The starting design is an antibody Fv of 223 residues, a VH domain paired with a VL domain, set against a BlaI/MecI/CopY family transcriptional regulator from Tessaracoccus sp. OH4464_COT-324. The target chain shown may be a single domain of that protein, whose family is known for DNA-binding repressors. Every structure and every binding outcome described here is computed, not measured at the bench. For the starting design, the modelling does not settle on a trustworthy placement against the target, so none of its contacts can be named with confidence. Residues are numbered sequentially along each chain, which differs from the usual antibody schemes.

Target sequence: MVRMAPRGELEQRVMELLWAAQQPRTVAELHAELLAQRSLAYTTVMTVLDRLAKKGMASRRLVNRAWRYEPAEPQHIVVAREMHQHLVGLAPEMRDKVLARFQQLLDG

Starting design: VH: QVQLQESGPGLVAPSQSLSITCTVSGFSLTDYIVNWVRQPPGKGLEWLGMIDDEGNPTYNSALKSRLSISKDNSKSQVFLKMNSLHTDDTARYYCAREIDRIIDYWGQGTTLTVSS VL: DIVLTQSPASLSASVGETVTITCRASGNVGKYLAWYQQKQGKSPQLLVYYYQYLADGVPSRFSGSGSGTQYSLKINSLQPDDFGSYYCQHIDADTVTFGGGTKLEIK

The VL Y49F + Y53D variant is predicted to show binding on par with the best design so far, which at this point is the starting design. Tyr49 is a framework residue beside CDR-L2, and Tyr53 lies within that loop. The first mutation removes a hydroxyl but keeps the aromatic ring; the second replaces a large aromatic side chain with a small acid. Neither position has a reliable contact before or after, so the structures do not explain the tie. The starting design is kept.

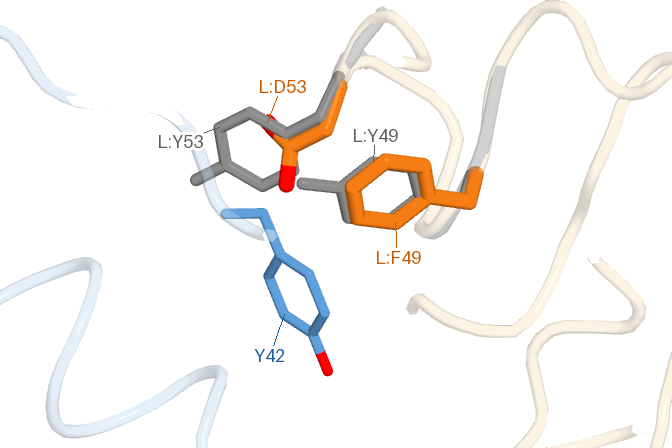
VL Y49F + Y53D near target Tyr42, with the old side chains gray, the new ones orange and the target residue blue; the old binder is laid onto the new pose. These views use one predicted model apiece and draw its polar contacts as dashes; only those that persist from model to model count as bonds in the text.

In this model, VH D31R appears to leave the binder worse at binding the target. Asp31 sits in CDR-H1, and the mutation turns a negative side chain into a longer, positive one. The target is rich in arginine, so the charge reversal may replace attraction with repulsion. That is an inference from charge alone, because neither version is placed well enough to show a contact. The mutation is dropped.

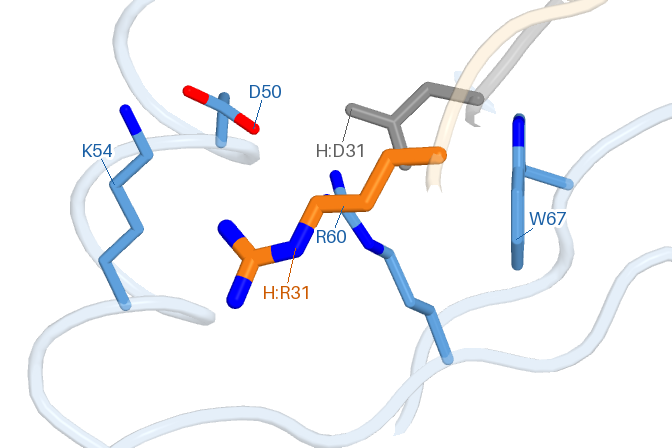
VH D31R with target residues Asp50, Lys54, Arg60 and Trp67.

As for VH D53F, the binder is predicted to end up binding worse. Asp53 belongs to CDR-H2, and phenylalanine exchanges its small, charged side chain for a bulky aromatic one. No dependable contact is seen for either residue. The loss of negative charge could matter against so basic a target, though the added bulk changes at the same time. The starting design stays in place.

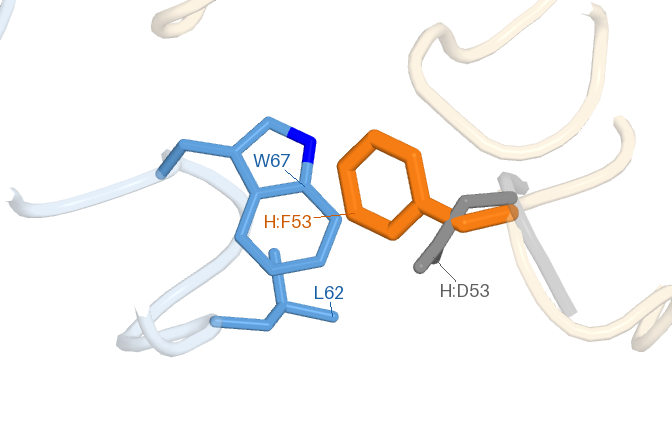
VH D53F with target residues Leu62 and Trp67.

The VH R101L variant is set against the best design so far, and its predicted binding to the target is found to be indistinguishable. Arg101 is in CDR-H3. The arginine has no reliable contact in the starting model, whereas the leucine is placed against the target's Arg65. Leucine can rest against the carbon-rich part of an arginine side chain, but it offers no charge or hydrogen bond, which may be why the new contact brings no predicted gain. The mutation is not carried forward.

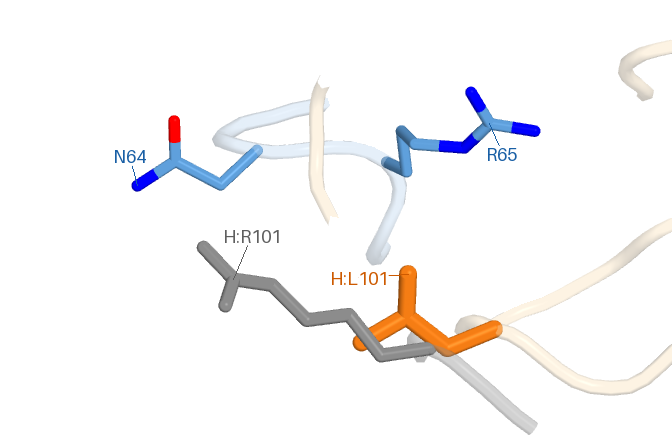
VH R101L with target residues Asn64 and Arg65.

For the mutation VL D94Q, the predicted binding call is unchanged relative to the best design so far. Asp94 lies in CDR-L3, and glutamine is a little longer, polar and uncharged. Since neither side chain has a confident contact, the model gives no structural reason for the tie. It shows only that losing this particular negative charge carries no predicted cost in this background. The starting design remains the reference.

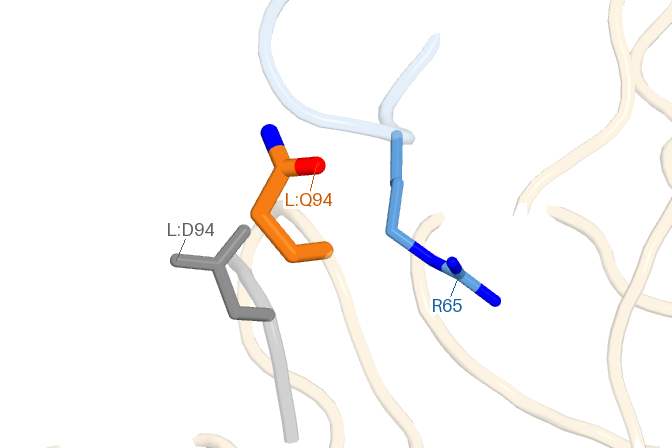
VL D94Q with target residue Arg65.

With VH R101T + D104N, predicted binding holds steady versus the best design so far. Both residues are in CDR-H3. One mutation removes a positive charge and the other a negative one, so the loop's net charge is unchanged. That balance may contribute to the flat result, but no contact is resolved at either position, and the pair cannot show whether two separate effects cancel. Neither mutation is kept.

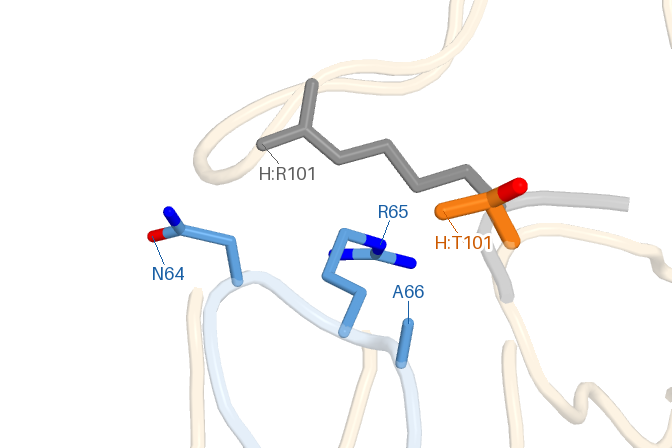
VH R101T, from the R101T + D104N pair, with target residues Asn64, Arg65 and Ala66.

The VH D53N + D100N variant is predicted to show weaker binding than the best design so far. Asp53 is in CDR-H2 and Asp100 in CDR-H3, and each becomes a neutral amide of similar size. The structures show no trustworthy contact for either residue. Two negative charges disappear at once, which may weaken the predicted attraction to a basic target, but this round cannot say which position is responsible. D53F also removes the charge at position 53 and is also predicted to be worse, so the two results agree there without proving the cause. Both aspartates stay.

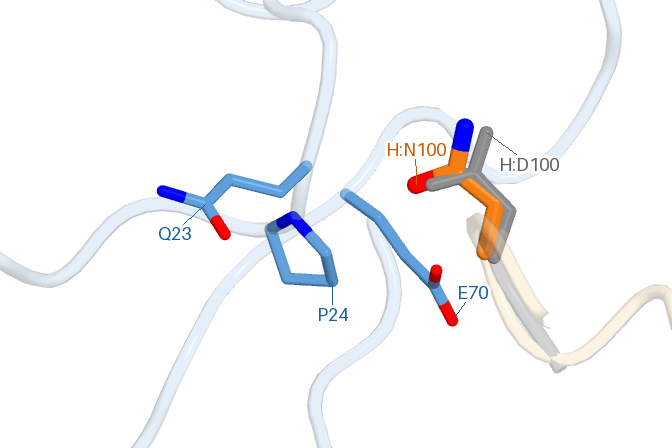
VH D100N, from the D53N + D100N pair, with target residues Gln23, Pro24 and Glu70; the old binder is laid onto the new pose.

In this model, VL V96T appears to leave the binder better at binding the target. Position 96 is in CDR-L3. The valine has no reliable contact, while the threonine forms a hydrogen bond to the target's Arg65. The two side chains are close in size, but only threonine carries a hydroxyl, so the likely benefit is a polar partner for a polar, charged residue. V96T is carried forward, and the best design so far is now the starting design with this one mutation.

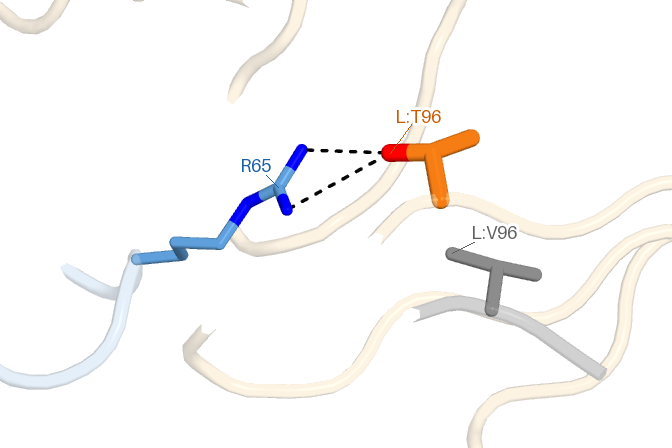
VL V96T with target residue Arg65.

As for VH D100N, this time tried alone, the binder is predicted to end up binding better. In the new background, Asp100 of CDR-H3 already has a modelled hydrogen bond from its side chain to the backbone of the target's Trp67, and Asn100 keeps it. The gain is therefore not a matter of a new listed contact. Asparagine preserves the size and hydrogen-bonding ability while shedding the charge, which may suit this spot better. The earlier pair containing D100N fared worse, but it also changed Asp53 and was built on a different background. D100N joins V96T in the best design so far.

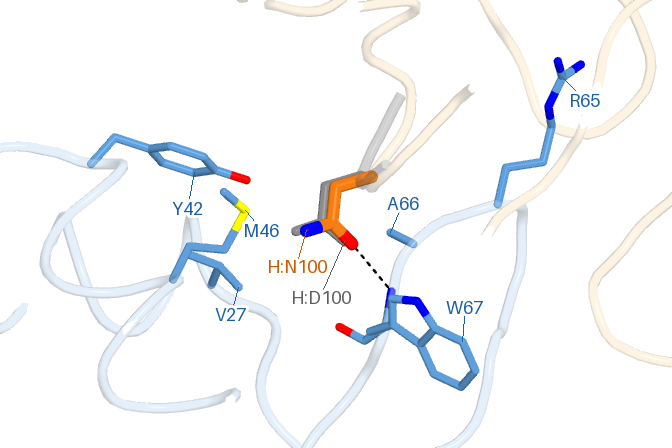
VH D100N with target residues Val27, Tyr42, Met46, Arg65, Ala66 and Trp67.

The VL I91V variant is set against the best design so far, and its predicted binding to the target is found to be indistinguishable. Ile91, in CDR-L3, rests against the target's Arg65, and the valine does the same. Both are branched, greasy side chains, with valine slightly smaller, so the contact probably tolerates the small loss of bulk. Isoleucine stays.

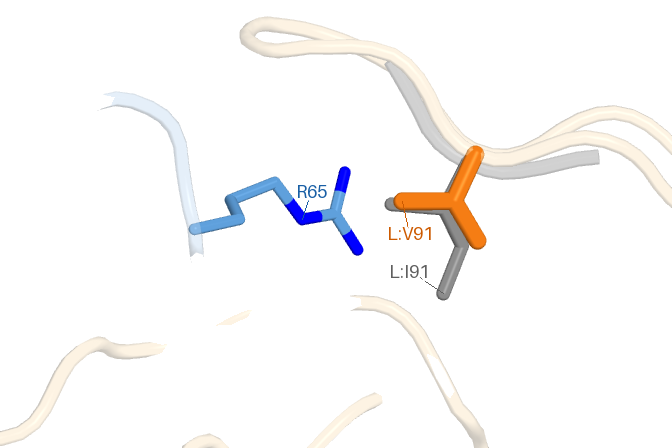
VL I91V with target residue Arg65.

For the mutation VL Y53L, the predicted binding call is improved relative to the best design so far. Tyr53 of CDR-L2 lies against the target's His31; Leu53 lies against Tyr42 instead. Leucine is smaller and wholly greasy, so it may find a better match beside that aromatic residue than tyrosine finds at the histidine. Y53L is kept, alongside VL V96T and VH D100N.

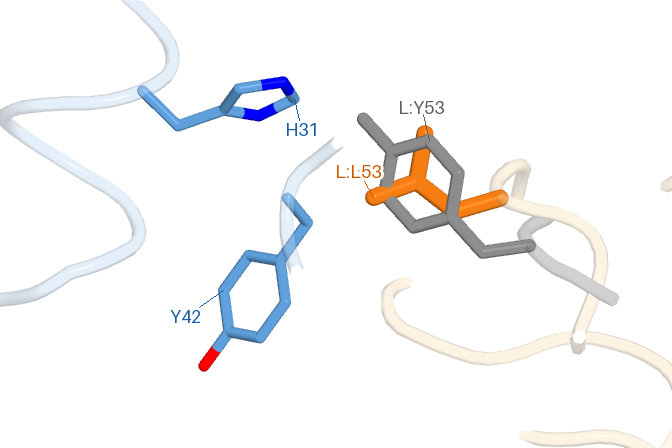
VL Y53L with target residues His31 and Tyr42.

With VH D31G, predicted binding deteriorates versus the best design so far. Asp31 in CDR-H1 now has a clear modelled role: its side chain forms a salt bridge with the target's Arg60, and its backbone hydrogen-bonds to Trp67. Glycine keeps the backbone bond but has no side chain with which to hold the arginine. A contact between VH Asp53 and the target's Leu62 also disappears. The lost charge pairing is the likeliest reason, and it fits the earlier setback with D31R, which also removes the acid. Asp31 is retained.

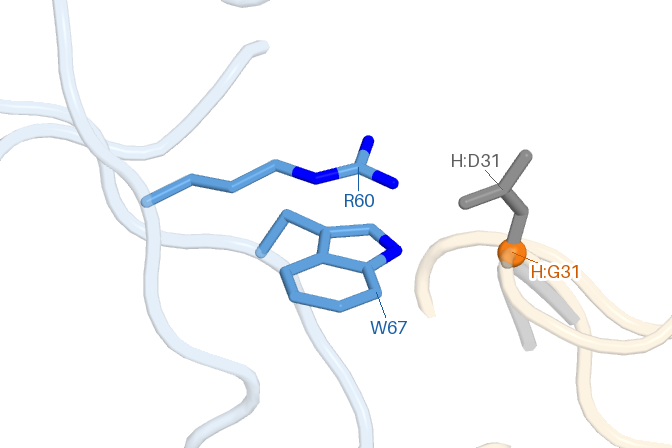
VH D31G with target residues Arg60 and Trp67.

The VH I33L variant is predicted to show binding on par with the best design so far. Ile33, also in CDR-H1, sits against the target's Leu62 and Arg65, and leucine touches the same two residues. The side chains have the same number of carbons and differ only in branching, so an even result is chemically unsurprising. The mutation is not carried forward from this round.

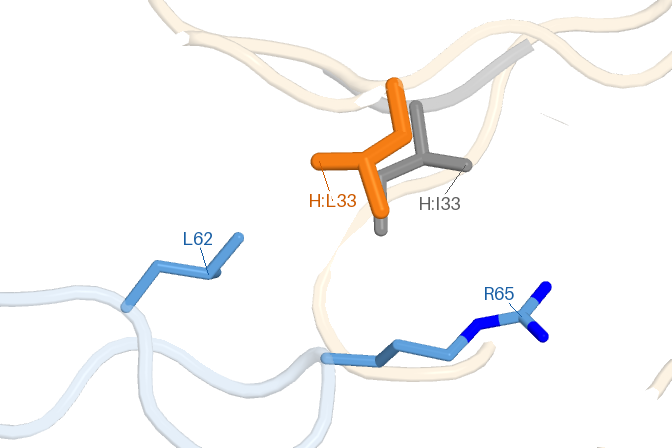
VH I33L with target residues Leu62 and Arg65.

In this model, VH N100S appears to leave the binder much worse at binding the target. Asn100, gained earlier in CDR-H3, hydrogen-bonds through its side chain to the target's Tyr42 and to the backbone of Trp67. With serine, neither contact is confidently present. Serine is also polar and neutral, but it is shorter, so it may simply fail to reach both partners. Asn100 stays.

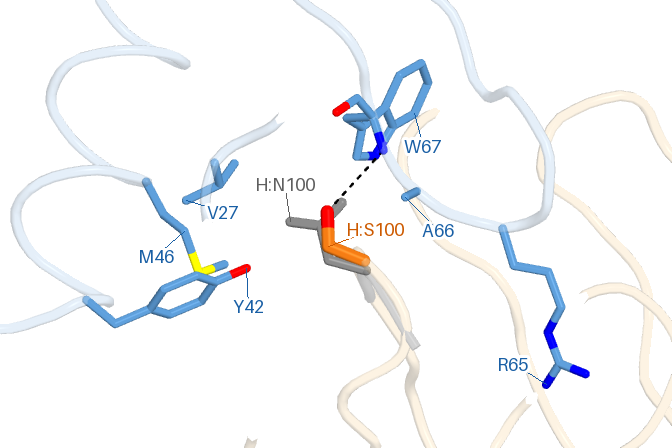
VH N100S with target residues Val27, Tyr42, Met46, Arg65, Ala66 and Trp67.

As for VH I99V + VL A93P, the binder is predicted to end up binding about as well as before. Ile99 in CDR-H3 sits against the target's Met46, and valine still does. Ala93 in CDR-L3 lies against Asn64, and proline does too. Both replacements remain small to medium and nonpolar, which probably explains why the contacts survive. Neither is adopted.

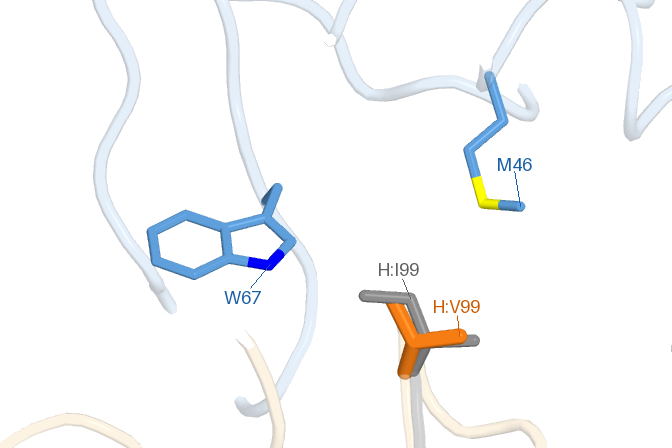
VH I99V, from the I99V + VL A93P pair, with target residues Met46 and Trp67.

The VH I33L + VL K31M variant is set against the best design so far, and its predicted binding to the target is found to be superior. Leu33 in CDR-H1 again touches the target's Leu62 and Arg65, just as isoleucine does. In CDR-L1, both Lys31 and Met31 make only marginal contact with Ala28, and VH Asp53 loses its contact with Leu62. The listed contacts therefore do not account for the gain. I33L alone is neutral on this same background, which points toward K31M, perhaps because it removes a positive charge facing a basic target; a joint effect remains possible. Both mutations are carried forward.

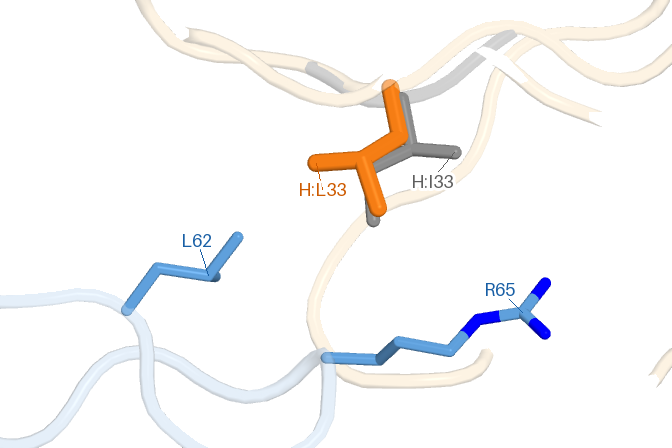
VH I33L, from the I33L + VL K31M pair, with target residues Leu62 and Arg65.

For the mutation VH L33D + M50E, the predicted binding call is severely weakened relative to the best design so far. Leu33 in CDR-H1 rests against the target's Leu62 and Arg65, and Met50 in CDR-H2 against Arg65. Once both become acids, neither contact is confidently modelled. Acids might be expected to welcome an arginine, but here they also replace greasy surface next to a leucine, which may be the larger cost. The two effects cannot be separated. Leu33 and Met50 remain.

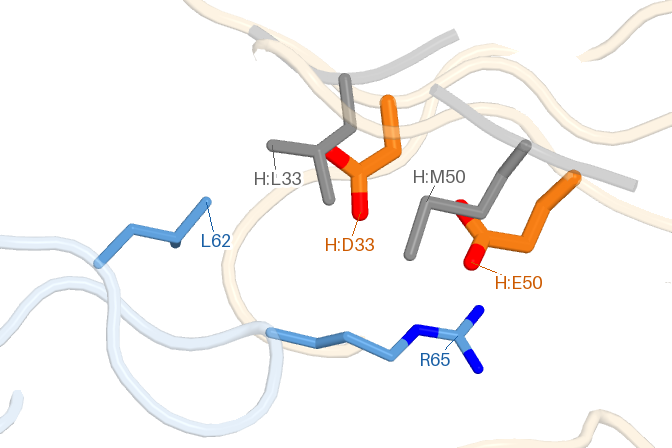
VH L33D + M50E with target residues Leu62 and Arg65.

The overall best is thus the design carrying VH I33L + D100N and VL K31M + Y53L + V96T. It is predicted to bind far better than the starting design, and its modelled interface is now confident.

Final design: VH: QVQLQESGPGLVAPSQSLSITCTVSGFSLTDYLVNWVRQPPGKGLEWLGMIDDEGNPTYNSALKSRLSISKDNSKSQVFLKMNSLHTDDTARYYCAREINRIIDYWGQGTTLTVSS VL: DIVLTQSPASLSASVGETVTITCRASGNVGMYLAWYQQKQGKSPQLLVYYYQLLADGVPSRFSGSGSGTQYSLKINSLQPDDFGSYYCQHIDADTTTFGGGTKLEIK

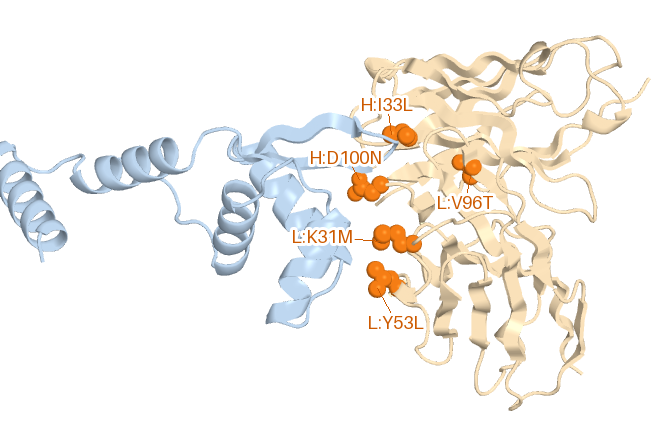
The whole final complex, with the target pale blue, the binder pale orange and the side chains that differ from the starting design shown as orange spheres.

The predictions favor a binder that surrounds the target's Arg65 and reaches outward to Arg60, Tyr42 and Trp67. At VH 31 they favor an acid to pair with Arg60; both arginine and glycine are predicted to be worse there. VH 53 is also best left as aspartate, which touches Trp67 in the final model, although one of its two unfavorable tests includes a second mutation. VH 100 calls for a neutral, hydrogen-bonding side chain long enough to reach Tyr42 and the backbone of Trp67: asparagine serves, serine does not.

Around Arg65, VH 33 and probably VH 50 want greasy side chains rather than acids, while VL 96 gains from a small hydroxyl-bearing one. VH Glu98 forms a salt bridge with the same arginine, so an acid can suit it from the right position, though that residue is never varied. Leucine is favored at VL 53 beside Tyr42, and small greasy exchanges at VL 91 and VH 33 are tolerated, as is the one at VH 99 within its pair. At VL 31, methionine looks preferable to lysine, with the doubt that it is never tested alone. VH 101 appears tolerant, but its replacements are tried only before a confident pose exists, and Arg101 makes several contacts in the final model. Above all, the predictions advise against removing the acid at VH 31, shortening the side chain at VH 100, or placing acids at VH 33 and VH 50 together.